Biochemist: One arginine stands out on this target, an FlxA-like family protein from Duganella: three aspartates of the starting minibinder form salt bridges with it. Here are the sequences.

Target: MLSGISGGMRGGTDNVGSQNLISRIQTQIKGLRKQLTALQKQLQEVTDPEERKMLMKQIQDLQQIIQMMEQQIAQIQANDLRKAAMRERAQQAQK

Starting binder: QLKLDDAEIETLREFFEMMRDFFKTNNEILNEIMSGDDPDGEDDVLYFMNQTMKMAMIFFKLFIQRFRVRRRSRRRRRRARA

Here is the predicted structure of the unmutated complex.
């Protein structure tokens, strides 16, 4: 056990850190979805064509940010899976 | 003319709070990736840095667009009354 793994893998808070990051991103997404709903309601009330066009662009941009934040969560989860797979292979190699 | 009303001030505060939380979260993501010894870590850092820059650009665009829409509505109302 002492030999074999050197490289600074210290897993003390790794899972807690990733869960905190994901929870914070999810909270940000929740707040952005509330703003998205408010913009969609505002769009129902506005009749001027130029104001409607600007609101539609804002809705699209907000949806893009939410999608990118969801992609960040998926990437964090993929990184966690890679780290777990690398630990598994390292343990197997010791034998 | 150049004074901000209460609603405009609140919009600015909300924008800065979102930006602060966004940069704080992305800095923590980078720290998590850089603390590992994953051989793909450099590509992940580039991915998250690029994503951070893109999202920051969209946030600034959203702020400008919301501010311009409010100014445009005020100007139109004043013309209609004249």
């Amino acid at each position: 056990m002492l030999s074999g793994i050197s490289g600074g893998m210290r897993g003390g808070t790794d899972n807690v850190g990733s869960q905190n990051l994901i929870s914070r991103i999810q909270t940000q997404i929740k707040g952005l979805r509330k703003q998205l709903t408010a913009l969609q309601k505002q769009l129902q009330e506005v009749t001027d064509p130029e104001e409607r066009k600007m609101l539609m662009k804002q809705i699209q941009d907000l949806q893009q940010i939410i999608q990118m934040m969801e992609q960040q969560i998926a990437q964090i989860q993929a990184n966690d899976l890679r780290k777990a797979a690398m630990r598994e292979r390292a343990q197997q190699a010791q034998k | 003319q150049l004074k901000l009303d209460d609603a405009e001030i609140e919009t600015l505060r909300e924008f800065f709070e979102m930006m602060r939380d966004f940069f704080k979260t992305n800095n923590e993501i980078l720290n998590e990736i850089m603390s590992g010894d994953d051989p793909d870590g450099e590509d992940d850092v580039l991915y998250f840095m690029n994503q951070t820059m893109k999202m920051a650009m969209i946030f600034f665009k959203l702020f400008i667009q919301r501010f311009r829409v409010r100014r445009r509505s005020r100007r139109r109302r004043r013309r209609a009354r004249a």

Structural biologist: That is the target's Arg82, on a helical surface rich in glutamine and methionine. Every structure and binding effect we discuss is computed rather than measured.

Biochemist: Each round alters the binder's running best. What about Ile58→Leu, in helix 2?

Structural biologist: Ile58 rests against the target's Asp61, Gln64 and Ile65. Predicted binding is essentially unchanged, so the starting design stays. Leucine meets the same residues, suggesting that either branching pattern fits.

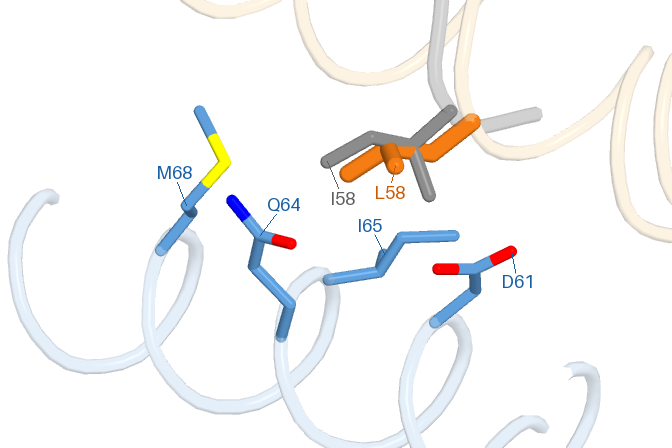
Ile58→Leu beside target Asp61, Gln64 and Ile65, with the old side chain gray, the new one orange and target residues blue. These views use one predicted model apiece and draw its polar contacts as dashes; the text goes by what most predictions agree on, which may be fewer bonds.

Biochemist: And Asp38→Phe, in the loop between helices 1 and 2?

Structural biologist: Asp38 pairs with the target's Arg82. The replacement is computed to be neutral and is set aside. The ring lies against target Asn79, Lys83 and Met86, perhaps offsetting the lost salt bridge.

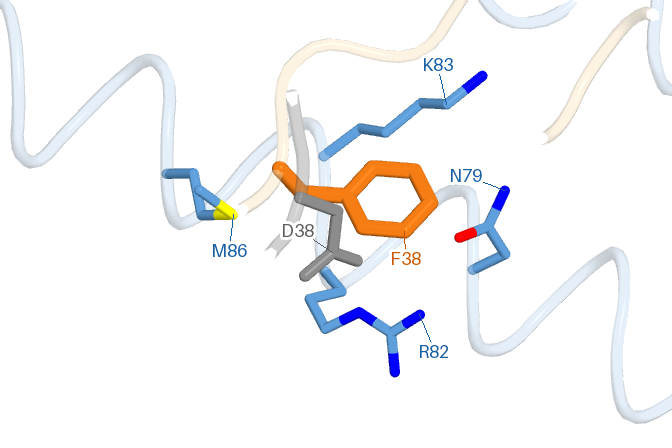
Asp38→Phe with target Asn79, Arg82, Lys83 and Met86.

Biochemist: Phe22→Ile with Arg76→Lys?

Structural biologist: Phe22, in helix 1, grazes target Gln28 and Met69; Arg76, in helix 3, forms a salt bridge with target Asp48. The pair is predicted to strengthen binding and becomes the running best. Ile22 settles against Gln28 and Met69, while Lys76 has no lasting contact. The smaller side chain may seat helix 1 better, though neither replacement is isolated.

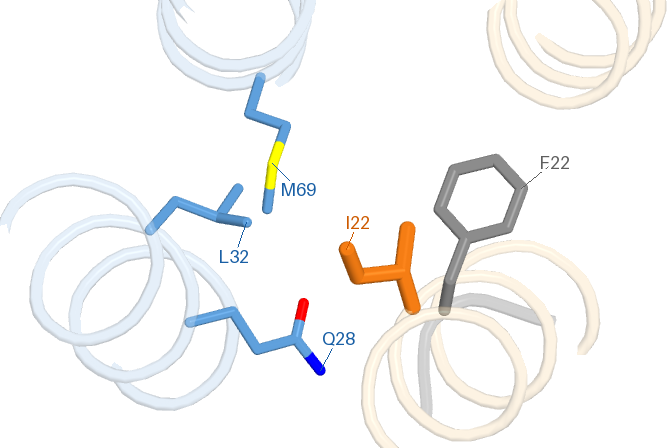
Ile22 replacing phenylalanine near target Gln28, Leu32 and Met69.

Biochemist: What about Asn26→Ser and Leu62→Ala?

Structural biologist: Asn26 hydrogen-bonds to target Gln72, and the binder's Leu62 contacts target Gln58, Asp61 and Leu62. This design is far less likely to bind, by the model, and is dropped. Ser26 has no steady partner, and Ala62 only brushes Gln58. Both are probably too short to do their predecessors' jobs.

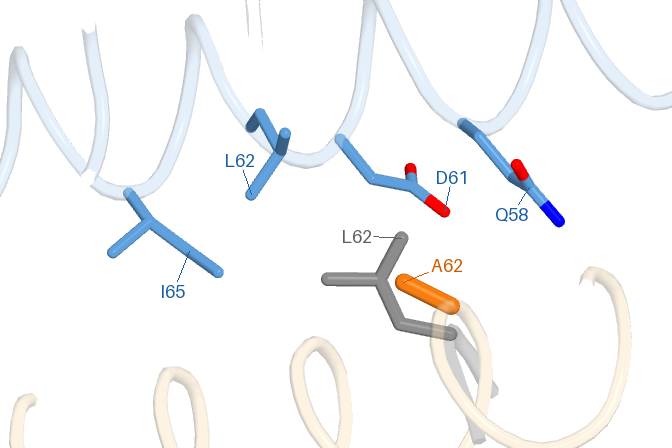
Binder Leu62→Ala facing target Gln58, Asp61, Leu62 and Ile65.

Biochemist: Next, Asp38→Asn with Phe48→Leu.

Structural biologist: Asp38 has its salt bridge, and Phe48, in helix 2, covers target Gln72 and Gln75. The combination is expected to reduce affinity, so it goes no further. Asn38 hardly reaches Arg82, and Leu48 hardly reaches Gln72. Since losing Asp38's charge is tolerated earlier, I suspect the missing ring.

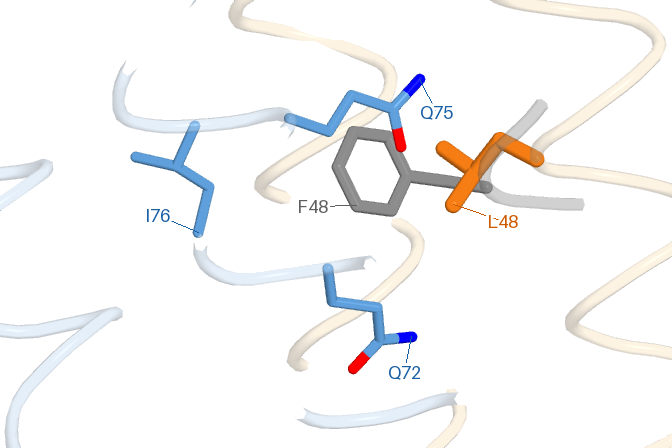
Phe48→Leu beside target Gln72, Gln75 and Ile76.

Biochemist: Lys54→Leu and Gln65→Tyr, both in helix 2?

Structural biologist: Lys54 leans on target Met68; Gln65 touches target Gln58, with a hydrogen bond involving the backbone. Predicted affinity holds level, and neither is kept. Leu54 retains Met68, while Tyr65 gives up the hydrogen bond but lies against target Lys57 and Gln58, possibly an even trade.

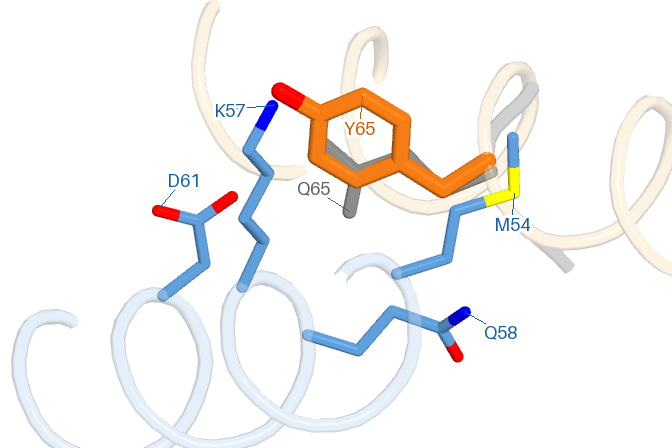
Gln65→Tyr near target Lys57 and Gln58.

Biochemist: How do Glu32→Leu and Phe48→Trp fare?

Structural biologist: Glu32, in helix 1, skims target Gly17, Ser18 and Leu21; Phe48 sits on the two glutamines. Together the replacements are computed to be unfavorable and are discarded. Leu32 makes only glancing contacts. Trp48 keeps both glutamines, but the binder's Asp44 loses its hydrogen bond to target Asn79. The larger ring may disturb its neighbors, though Leu32 could also be responsible.

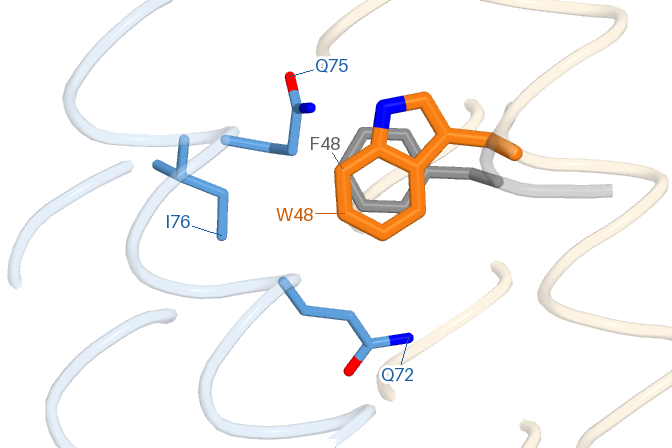
Phe48→Trp with target Gln72, Gln75 and Ile76.

Biochemist: And Glu32→Tyr alone?

Structural biologist: Again the glutamate starts with only faint contacts. Tyrosine is expected to enhance affinity and joins the running best. It packs against target Ser18 and Leu21, hydrogen-bonds to Asp80 and makes a backbone hydrogen bond with Lys83. A ring with a polar tip apparently spans these two stretches of the target as neither glutamate nor leucine does.

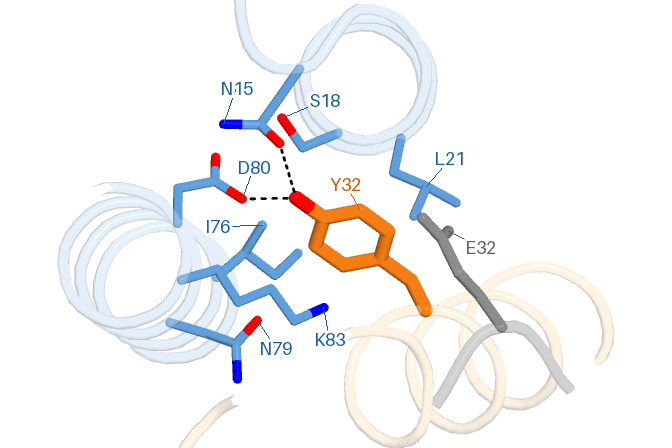
Glu32→Tyr among target Ser18, Leu21, Asp80 and Lys83.

Biochemist: What does Ile58→Leu do in this background?

Structural biologist: Ile58 still meets target Asp61, Gln64 and Ile65. The model sees no real change in binding, and isoleucine stays. Leucine once more reproduces those contacts.

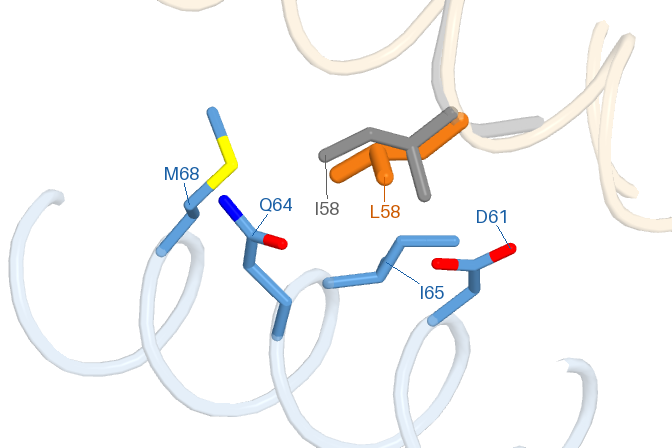
Ile58→Leu against target Asp61, Gln64 and Ile65.

Biochemist: Suppose Ile58→Leu comes with Tyr47→Phe.

Structural biologist: Ile58 has those same partners, and Tyr47, in helix 2, rests on target Gln75. This version is more likely to bind, by the model, and both replacements carry forward. Phe47 reaches target Gln71 as well as Gln75; Leu58 adds no partners. Because leucine alone is neutral, removing the hydroxyl probably helps, though the two could cooperate.

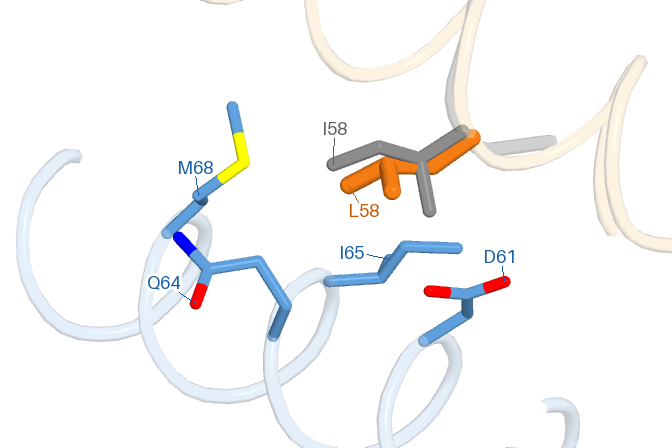
Leu58 in place of isoleucine, with target Asp61, Gln64, Ile65 and Met68.

Biochemist: Now Asp21→Gln and Arg66→Lys.

Structural biologist: Asp21, in helix 1, has a backbone hydrogen bond with target Gln28; Arg66, in a loop, scarcely touches target Gln58. The pair is computed to be neutral and is left behind. Gln21 and Lys66 merely brush those respective partners, so that hydrogen bond seems dispensable.

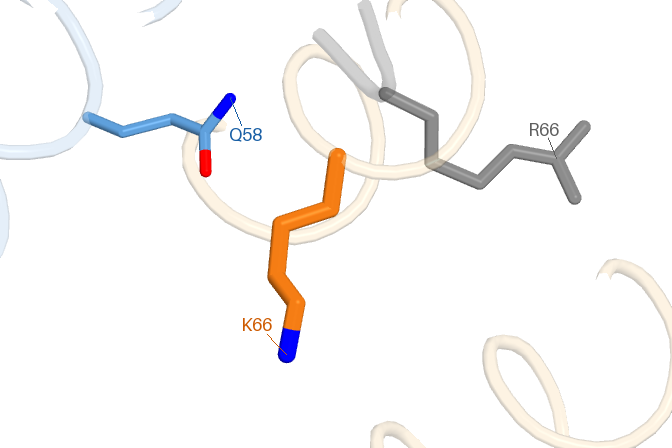
Arg66→Lys near target Gln58.

Biochemist: Arg66→Lys with Arg68→Tyr?

Structural biologist: Arg66 is marginal, and Arg68, in helix 3, has no stable target contact. Expected affinity stays about the same, as does the running best. Lys66 remains marginal and Tyr68 finds target Met54, but packing at this edge apparently adds little.

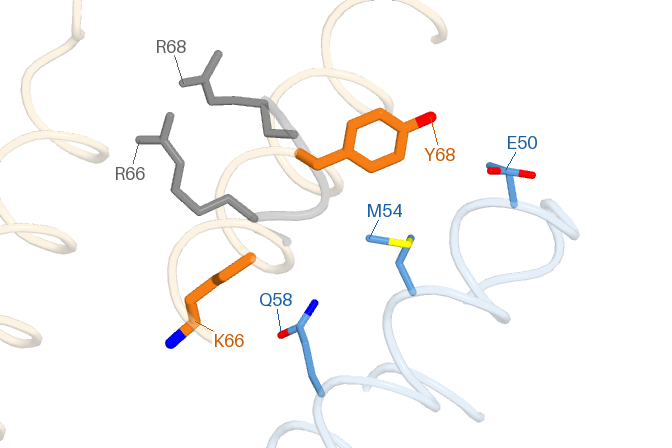
Arg68→Tyr and Arg66→Lys with target Glu50, Met54 and Gln58.

Biochemist: And Arg66→Lys with Asp44→Gln?

Structural biologist: Arg66 grazes Gln58, whereas Asp44, in helix 2, hydrogen-bonds to target Gln75 and Asn79 and pairs with Arg82. The replacements are predicted to weaken binding and are not kept. Gln44 retains only the Asn79 bond. Lys66 appears in two neutral pairs, so losing the carboxylate is the likelier cause.

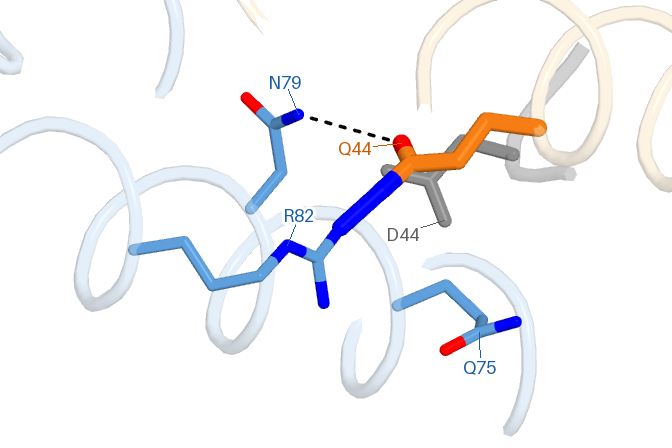
Asp44→Gln facing target Gln75, Asn79 and Arg82.

Biochemist: What happens with Asp21→His and Tyr32→Arg?

Structural biologist: Asp21 bonds with target Gln28, and Tyr32 links target Ser18 and Leu21 to Asp80 and Lys83. The result is computed to be strongly unfavorable and is abandoned. The model cannot place this binder reliably, so contacts offer no explanation. Losing the ring and putting positive charge near Lys83 might hurt, but His21 may contribute.

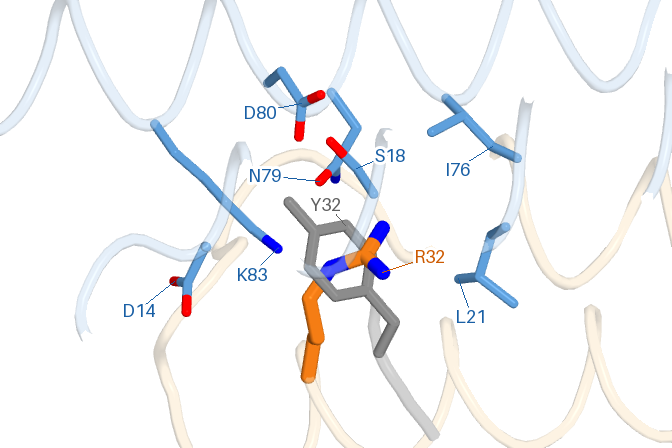
Tyr32→Arg, laid onto the earlier design's pose, near target Ser18, Leu21, Asp80 and Lys83.

Biochemist: Leu58→Val and Phe67→Trp?

Structural biologist: Leu58 contacts target Asp61, Gln64 and Ile65, while Phe67, in helix 3, has no regular partner. Binding is predicted to be much the same, so neither is adopted. Val58 loses only Gln64, and Trp67 finds nothing steady. Position 58 seems to accept several aliphatic shapes.

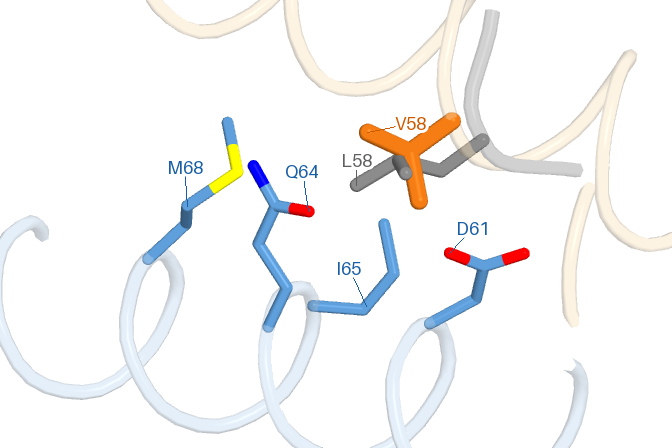
Leu58→Val beside target Asp61, Gln64 and Ile65.

Biochemist: How about Asn26→Tyr with Leu62→Lys?

Structural biologist: Asn26 bonds to target Gln72, and the binder's Leu62 lies on target Gln58 and Asp61. The pair is expected to reduce affinity sharply and is dropped. Tyr26 makes no lasting contact, and the binder shifts position, although Lys62 forms a salt bridge with Asp61. That bridge apparently cannot replace the original fit. Positions 26 and 62 change together both times, so their shares remain unknown.

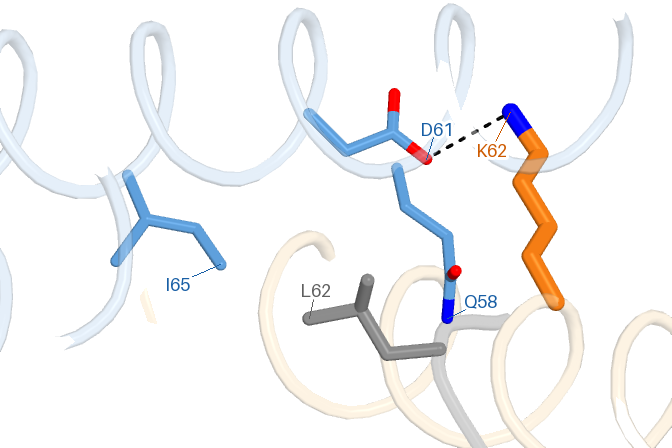
Binder Leu62→Lys with target Gln58, Asp61 and Ile65.

Biochemist: And Glu14→Tyr with Lys61→Arg?

Structural biologist: Glu14, in helix 1, brushes target Gln35; Lys61, in helix 2, pairs with target Asp61. Computed binding hardly moves, and the running best stands. Tyr14 packs against Gln35 to no evident benefit, and Arg61 preserves the salt bridge, suggesting that either positive residue serves.

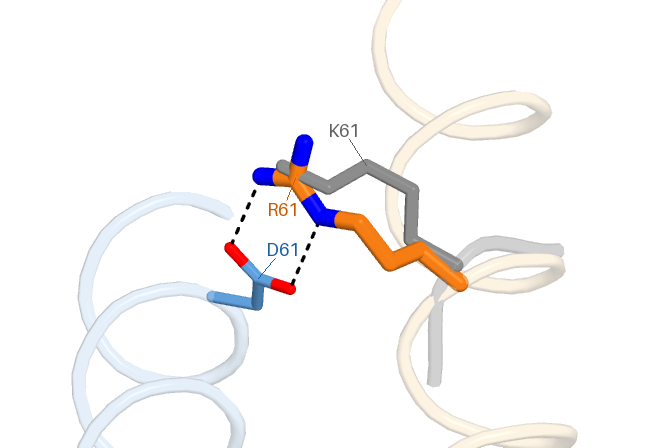
Binder Lys61→Arg opposite target Asp61.

Biochemist: Which design comes out best overall?

Structural biologist: The one carrying Phe22→Ile, Glu32→Tyr, Tyr47→Phe, Ile58→Leu and Arg76→Lys. It is far more likely to bind than the start, by the model, and its interface is predicted with confidence.

Final binder: QLKLDDAEIETLREFFEMMRDIFKTNNEILNYIMSGDDPDGEDDVLFFMNQTMKMAMLFFKLFIQRFRVRRRSRRKRRRARA

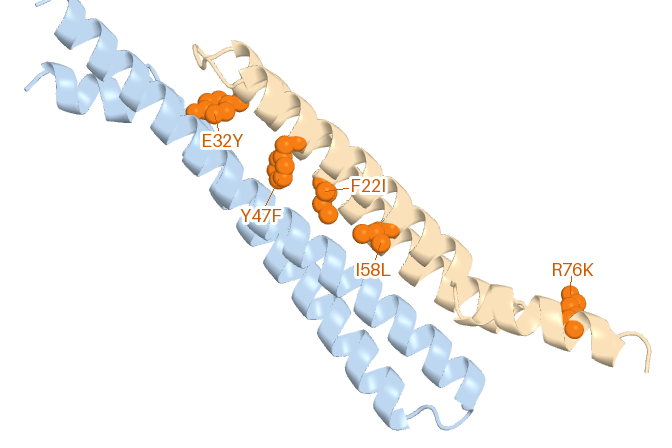
The final complex, with the target pale blue, the binder pale orange and side chains differing from the start as orange spheres.

Biochemist: So what does this target want from a binder?

Structural biologist: The predictions favor packing along helices 1 and 2, supported by well-placed polar groups. The clearest case is tyrosine at binder position 32, between target Leu21 and Asp80. With less certainty, they favor isoleucine at 22 against target Gln28 and Met69, phenylalanines at 47 and 48 over the target's glutamines, and aspartate at 44 facing Arg82. Position 58 accepts isoleucine, leucine or valine, and 61 either lysine or arginine.

They argue against replacing Asn26 and Leu62 together, and probably against resizing Phe48, neutralizing Asp44 or putting arginine at 32. Extra packing at the edges, at binder positions 14 and 68, brings no clear predicted gain.